Minibinder designs against ribonuclease VapC

The target is the bacterial ribonuclease VapC: MDPLILLDTSVLVDLLRGHEGCRTALDRAYDEGEQLAAATLTKVELLRGMRSPEKAAVRGLLDALLLVPLDDAVAERAGAYARRYRASHRGVDVPDFVIAATAAHLDAPLWTRNVRHFPMFEGLTAPY

The starting binder: MTFVQFIFFALKKKFEELEEEIAKKGDKYLEELRELKVALRIFYSIMNGGDGDDDDDDDLDFF

Backbone model:
């Protein structure tokens, strides 16, 4: 079974911007047989934030990823995270809870630059 | 093949297929071709780490 890594928006944006550490880390994970994944919510965030000429680049990147849907199980877990952390972590919002729930549901490591947005994952560090 | 190379060559294949369709059927898909050209330039730059390397950006001459 190929192990999964869930990538959030911050990592995919770093790649599109040419961040060398990001590229190196992703290329290494891919070469080592990791399956690179993203939540379908991350697709929403990228499509929302892109400019019109970048559409094919964003879609090409997303087509290379395993896209993981927000199903009922993920939604239930995201709701539990939201209830637990919303008051104590006011900068963390529903999209972050959905990403965290997706990673937890898959039992996959989360790759993010926004470590502070994921208090449910003790010891989380940026992958590059 | 790296992850970024995988993306680049997948897009290049789509670009070449679209070029053939345009040659056969006229200008119907010119906007999509323009978007693919932008995407190819983005991933080519990412693959090469910028300008200081063996830079063959012009070798992507589908323009």
């Amino acid at each position: 079974m190929d192990p999964l890594i869930l990538l959030d928006t911050s990592v995919l944006v770093d790649l599109l911007r040419g961040h060398e550490g990001c590229r190196t880390a992703l290329d290494r994970a891919y070469d080592e047989g990791e399956q690179l994944a993203a939540a379908t919510l991350t697709k929403v965030e990228l499509l929302r934030g892109m400019r019109s000429p970048e559409k094919a680049a964003v879609r090409g990147l997303l087509d290379a990823l395993l896209l993981v849907p927000l199903d009922d199980a993920v939604a239930e877990r995201a709701g539990a995270y939201a209830r637990r952390y919303r008051a104590s972590h006011r900068g963390v919002d529903v999209p972050d809870f959905v990403i965290a729930a997706t990673a937890a549901h898959l039992d996959a490591p989360l790759w993010t630059r926004n470590v502070r947005h994921f208090p449910m994952f003790e010891g989380l560090t940026a992958p590059y | 093949m790296t992850f970024v190379q995988f993306i680049f060559f997948a897009l290049k294949k789509k670009f070449e297929e679209l070029e053939e369709e345009i040659a056969k059927k006229g200008d119907k898909y010119l906007e999509e071709l323009r978007e693919l050209k932008v995407a190819l330039r983005i991933f080519y730059s990412i693959m090469n780490g910028g300008d200081g390397d063996d830079d063959d950006d012009d070798d992507l001459d589908f323009f």

All structures and binding outcomes here come from computation, and none has been measured.

Design 1. The substitutions are F3Q and F43W. F3, in the binder's first helix, rests against target Y30, L36, L61 and A64, and its backbone hydrogen-bonds to target D27. F43, in the second helix, contacts target L16 and A57. The pair is worth a look, because it is predicted to impair binding. The variant cannot be placed reliably, so its contacts are unknown. Glutamine probably suits the hydrophobic patch poorly, and tryptophan may be too bulky, but their effects cannot be separated. The starting design remains the baseline.

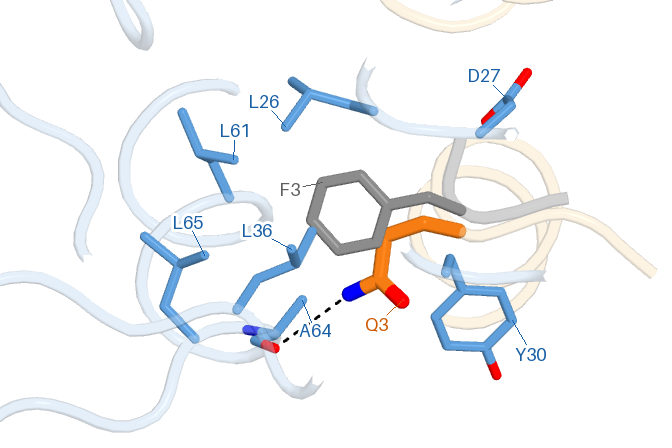
F3Q beside target D27, Y30, L36, L61 and A64, with the old side chain in gray, the new one in orange and target residues in blue. Throughout, dashed lines are the polar contacts of just the one model drawn; a bond that most other predictions lack is treated as absent in the text.

Design 2. F3R and V4K change the aromatic residue at that same patch and its neighbor, whose backbone also hydrogen-bonds to target D27. Against the target, this variant is predicted to perform worse than the baseline. No dependable binding geometry emerges. Positive charges near D27 might look attractive, but the existing bonds use the binder's backbone, and arginine likely replaces the phenyl ring poorly among nonpolar side chains. Neither substitution is kept.

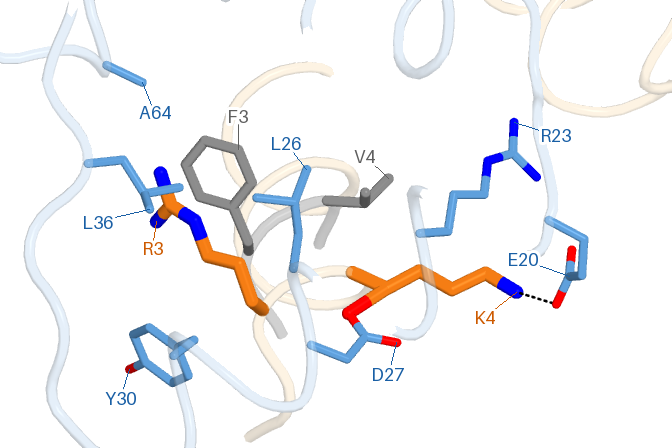
F3R and V4K near target R23, D27, Y30, L36 and A64.

Design 3. A39M and F43D both fall in the second helix, where A39 sits against target A56 and A57, and F43 against target L16 and A57. The computed consequence is weakened binding. Again the binder's position is uncertain. Methionine may crowd a close approach between alanines, while aspartate would bring a charge to a nonpolar surface. Either could account for the result, and the baseline stands.

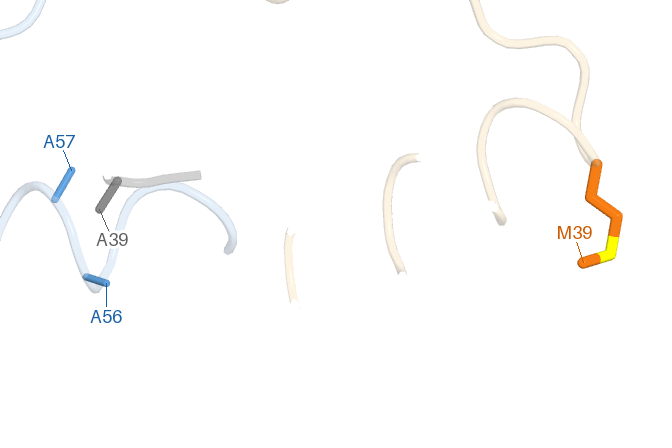
A39M near target A56 and A57, with the variant superimposed on the earlier design's pose.

Design 4. The substitutions are F6K and R34E. Binder F6 lies against target Y30 and A64, while R34 has no lasting contact with the target. Predicted binding after the pair is stronger. K6 keeps the contact with Y30 but not A64, and E34 makes no contact. Lysine's hydrocarbon stem can lie along a tyrosine ring with its charge left in water, which may explain why it is accepted. The contacts do not explain the gain, and neither change can be credited alone. This becomes the baseline.

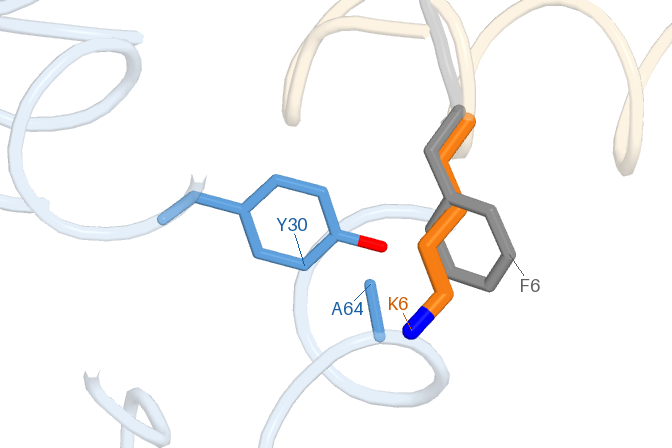
F6K beside target Y30 and A64.

Design 5. K28G alters a binder loop residue that does not engage the target, and E35Q alters a second-helix residue lying against target K55. The model estimates that together they boost binding by a large margin. Q35 still meets K55, and G28 stays clear of the target. Removing a negative charge beside a lysine is not an obvious advantage, so the contacts leave this result unexplained. Glycine may ease the turn between the helices, or a neutral amide may suit position 35. Both are carried into the new baseline.

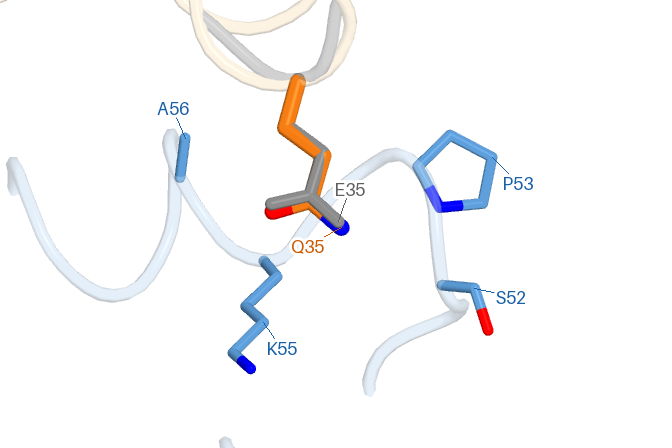
E35Q near target S52, P53, K55 and A56.

Design 6. F15Y, E31V and G52P change the binder's first helix, second helix and tail, respectively. None of the original residues holds a contact with the target. In the prediction, this set leaves binding about where it was. The replacements make no contacts either, which fits the idea that positions outside the interface have some latitude. The baseline is unchanged.

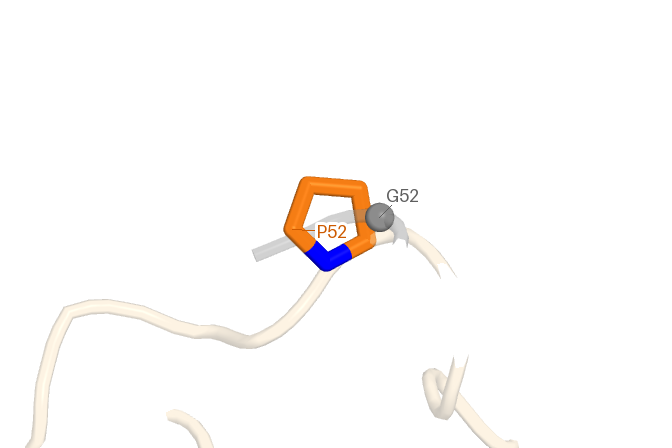
G52P in the binder, with no target residue near enough to be shown.

Design 7. The substitutions are F3I, L36R and I42K. In the baseline, F3 touches target Y30, L36, L61, A64 and L65, with its backbone bonded to D27. The binder's own L36 meets target A56, and I42 grazes target L16 and A57. This variant is predicted to perform far worse than the baseline, and it has no reliable placement on the target. Isoleucine is hydrophobic but lacks the ring's reach, and the other changes bring positive charges to a largely nonpolar face. Any of these may contribute, and all are discarded.

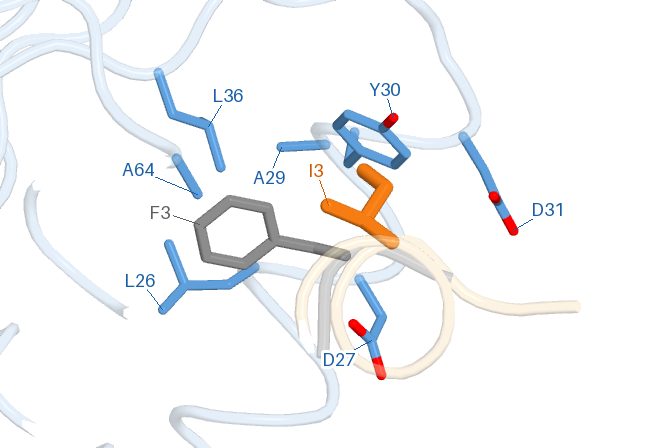
F3I near target D27, Y30, L36 and A64, with the variant overlaid on the earlier design's pose.

Design 8. A10S and K14E lie in the first helix. A10 makes no persistent target contact, and K14 forms a salt bridge with target D63. The expected consequence is roughly preserved binding. E14 now pairs with target R59, although it sits close to the like charge of D63. S10 makes no contact, and binder I7 gains one with target G60. With opposite charges nearby, the target apparently offers a partner for either sign at position 14. The pair is not adopted.

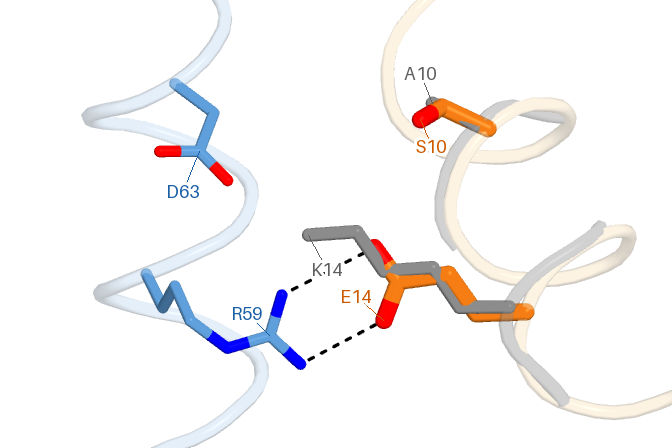
K14E and A10S, shown with target R59 and D63.

Design 9. L36H, V38A and A39K alter a cluster in the binder's second helix. L36 contacts target A56, V38 contacts target P53, and A39 contacts target A56 and A57. Modelled binding after these substitutions is much weaker. The complex is too uncertain for new contacts to be read. Plausibly, histidine and alanine give up nonpolar contact while lysine overfills a tight spot. Both designs that enlarge A39 fare worse, though neither tests it alone. The baseline stays.

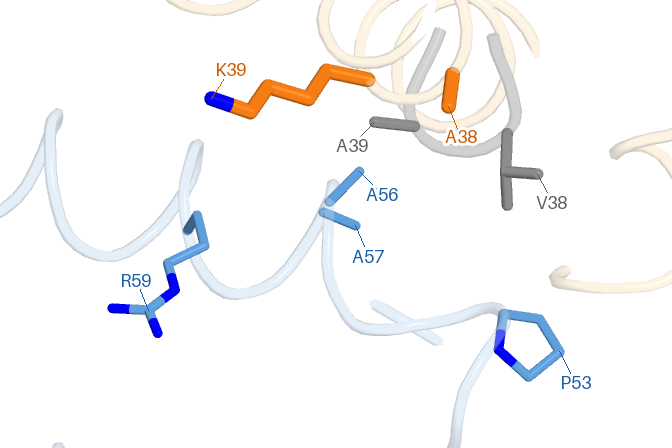
A39K and V38A near target P53, A56, A57 and R59.

Design 10. K14E and E31V return, this time with N48H. Binder K14 is salt-bridged to target D63, while E31 and the loop residue N48 have no regular target partner. The model estimates that the combination boosts binding. E14 again pairs with target R59 while lying near D63, and V31 and H48 make no contacts. Elsewhere, binder I7 reaches target G60, and Q35 gains a hydrogen bond to the backbone of target S52. That bond may help, but its link to the substitutions is unclear. K14E and E31V each appeared in a design with little net change, and N48H is not tested alone, so the credit belongs to the set. All three enter the baseline.

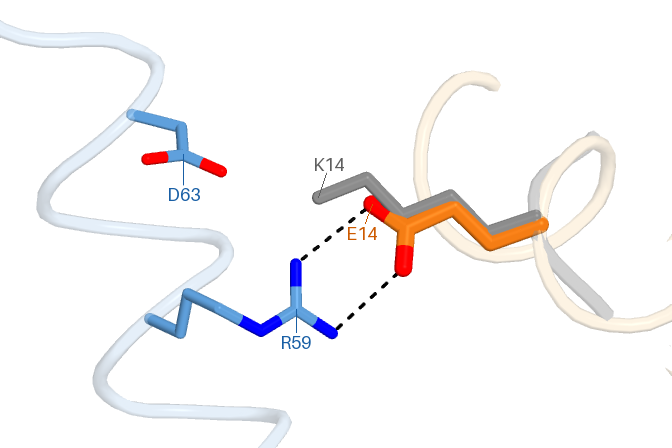
K14E beside target R59 and D63.

Design 11. K37R changes a second-helix residue with no stable target contact, and G50T changes a loop residue that brushes target G18. The pair is not predicted to move binding appreciably. Neither R37 nor T50 holds a contact with the target. The first change conserves charge, and the faint contact with G18 seems dispensable. The baseline is retained.

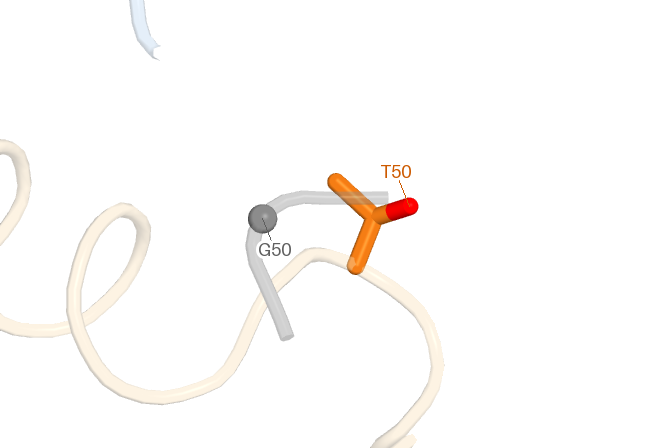
G50T, with the previous binder overlaid on the new pose and no target residue close enough to draw.

Design 12. A10S is combined with L60V in the binder's tail, and neither original residue engages the target. This variant is predicted to perform on par with the baseline. S10 remains out of contact, while V60 lightly touches target E54. Binder F62 gains a backbone hydrogen bond to E54, and binder F63 meets target M50. These additions bring no clear benefit, perhaps because the aspartate-rich tail is mobile and costly to hold in place. Neither substitution is carried forward.

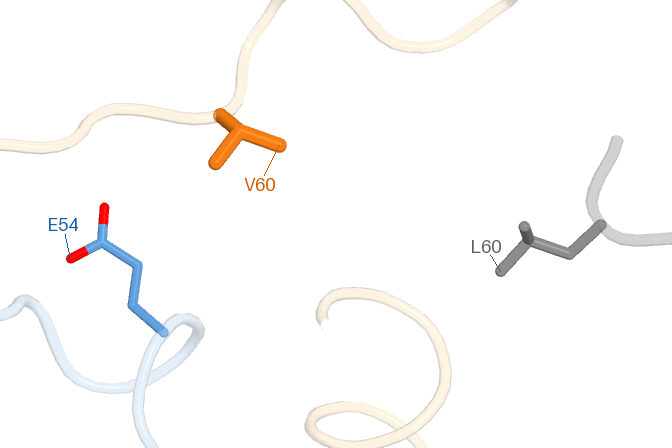
L60V near target E54, with the previous binder superimposed on the new pose.

Design 13. A10S is now paired with G50T. Binder A10 has no target partner, and G50 only skims target G18. The computed consequence is essentially preserved binding. T50 skims G18 too, and S10 again touches nothing on the target. Together with designs 8, 11 and 12, this suggests that both positions tolerate a small hydroxyl-bearing side chain. The baseline does not change.

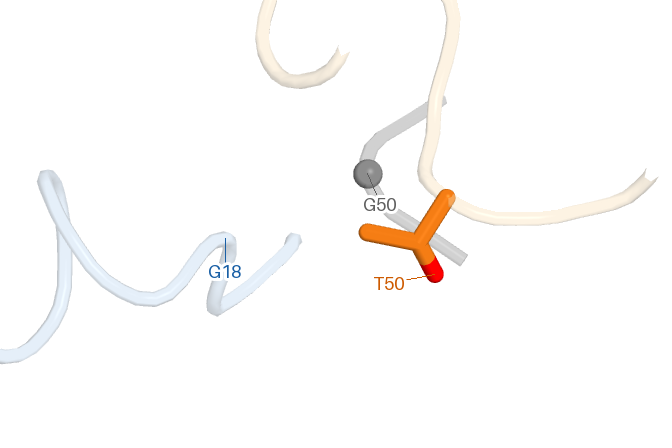
G50T beside target G18.

Design 14. Q35L, V38L and I46L all lie in the second helix. Q35 hydrogen-bonds to the backbone of target S52 and touches P53 and K55, and V38 also rests on P53. I46 contacts target L15, L16 and R23, with a backbone hydrogen bond to R23. Predicted binding after these substitutions is weaker. L35 retains only P53, which L38 also touches. L46 keeps L15 and R23, including the bond, but exchanges L16 for G18, while binder V4 gains a contact with R23. Leucine's side chain cannot replace the Q35 hydrogen bond, and its shape may fit position 46 less well. Either loss could matter, and the set is dropped.

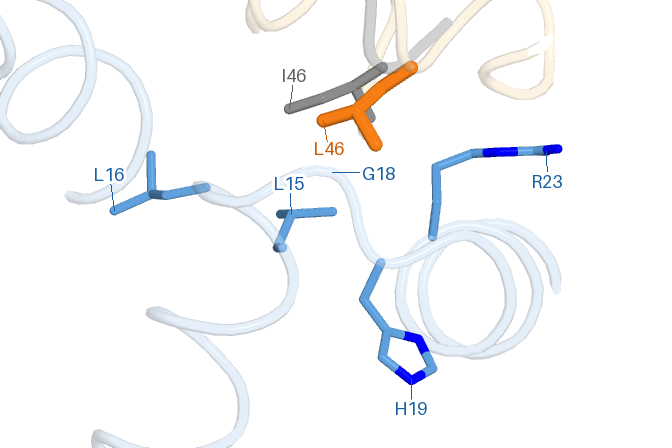
I46L among target L15, L16, G18 and R23.

Design 15. K25E reverses a charge in the first helix, and L60V and F62N alter the tail. None of these binder positions contacts the target consistently in the baseline. The model estimates little change in binding. The new residues also stay off the target, so the tail contacts of design 12 are not a dependable feature of V60. The baseline is kept.

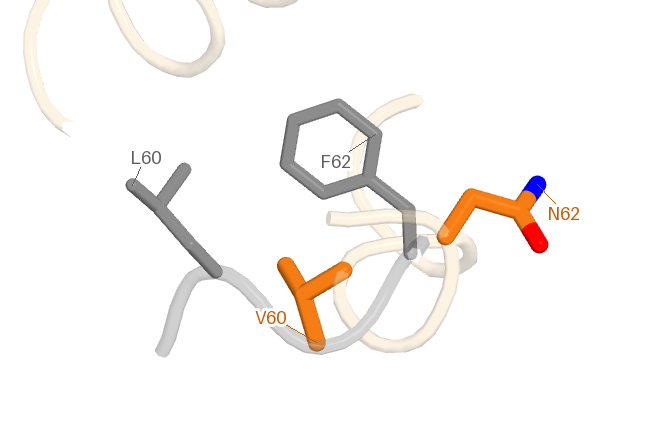
F62N and L60V, with no target residue close enough to appear.

Design 16. The substitutions are V38I, at the contact with target P53, and I46T, at the contact with target L15, L16 and R23. The pair is predicted to impair binding. I38 still rests on P53. T46 touches only R23, losing both leucines and the backbone hydrogen bond, although binder I42 now lies against target L16. The smaller, more polar threonine probably covers the leucines poorly, but a cost from enlarging V38 cannot be excluded. Neither change is retained.

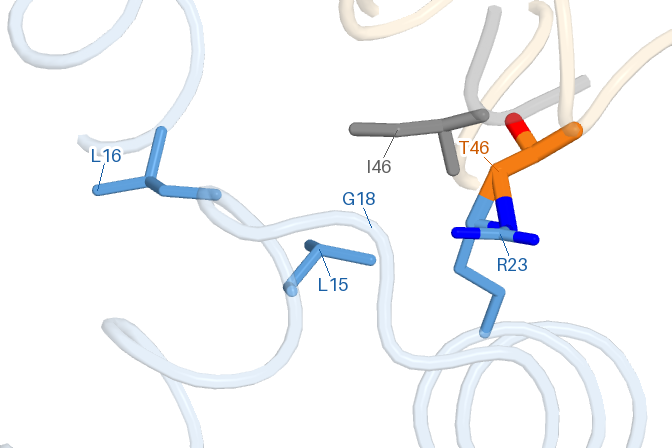
I46T near target L15, L16, G18 and R23.

Design 17. The substitutions are E14D, Q35Y and I46W. Binder E14 pairs with target R59, Q35 bonds to the backbone of target S52 and touches P53 and K55, and I46 meets target L15, L16 and R23. This variant is predicted to perform far worse than the baseline. The shorter D14 loses the salt bridge. Y35 lies against S52 and P53, without the hydrogen bond or the K55 contact. W46 keeps isoleucine's contacts and adds target R17 and G18, but binder F43 loses target L16. Binder V4 and K6 gain contacts with target R23 and A64, and binder D61 makes a backbone hydrogen bond to target R17. The wider footprint evidently does not make up for the losses, and tryptophan may be displacing F43, though no substitution is isolated. The baseline stands.

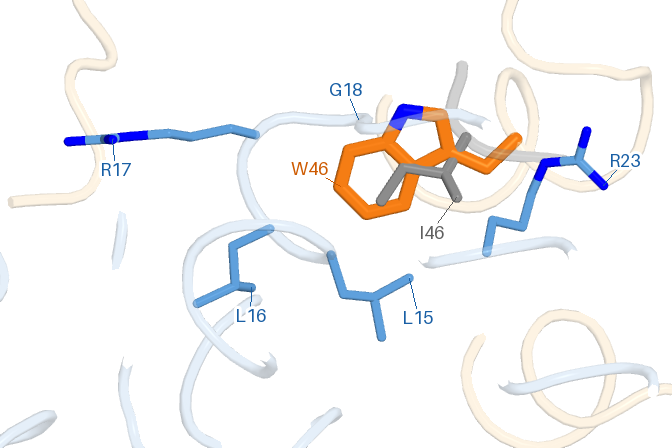
I46W among target L15, L16, R17, G18 and R23.

The best design overall is design 10, which carries F6K, K14E, K28G, E31V, R34E, E35Q and N48H. It is predicted to bind far better than the starting design, with a confidently modelled interface.

Its sequence: MTFVQKIFFALKKEFEELEEEIAKKGDGYLVELEQLKVALRIFYSIMHGGDGDDDDDDDLDFF

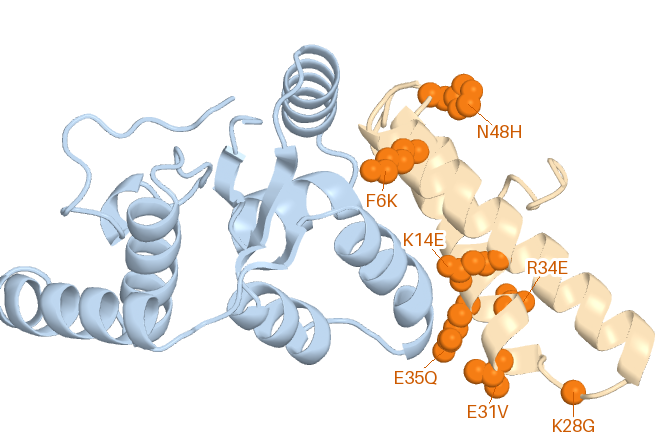
The final complex, with the target in pale blue, the binder in pale orange and side chains that differ from the start as orange spheres.

The predictions favor a binder that covers VapC's nonpolar surface with two helices, although the evidence for each position comes from combined substitutions. In the first helix, they favor phenylalanine at 3 against target Y30, L36, L61, A64 and L65, with the backbone of positions 3 and 4 bonded to target D27. Binder I7 and L11, never varied, continue the contact around target G60. Position 6 accepts lysine, and position 14 accepts a long charged residue that can reach target R59 or D63.

In the second helix, they favor glutamine at 35 for the backbone of target S52, valine at 38 for P53, leucine at 36 and a small alanine at 39 for the A56 and A57 surface, phenylalanine at 43 for L16 and A57, and isoleucine at 46 for L15, L16 and R23. The substitutions outside the interface in designs 4, 5 and 10 accompany predicted gains and are worth keeping, while the tail changes tried make little difference. The predictions argue against charged or polar residues at the nonpolar contacts, extra bulk at 38, 39, 43 or 46, and giving up the hydrogen bond at 35 for a larger hydrophobic side chain.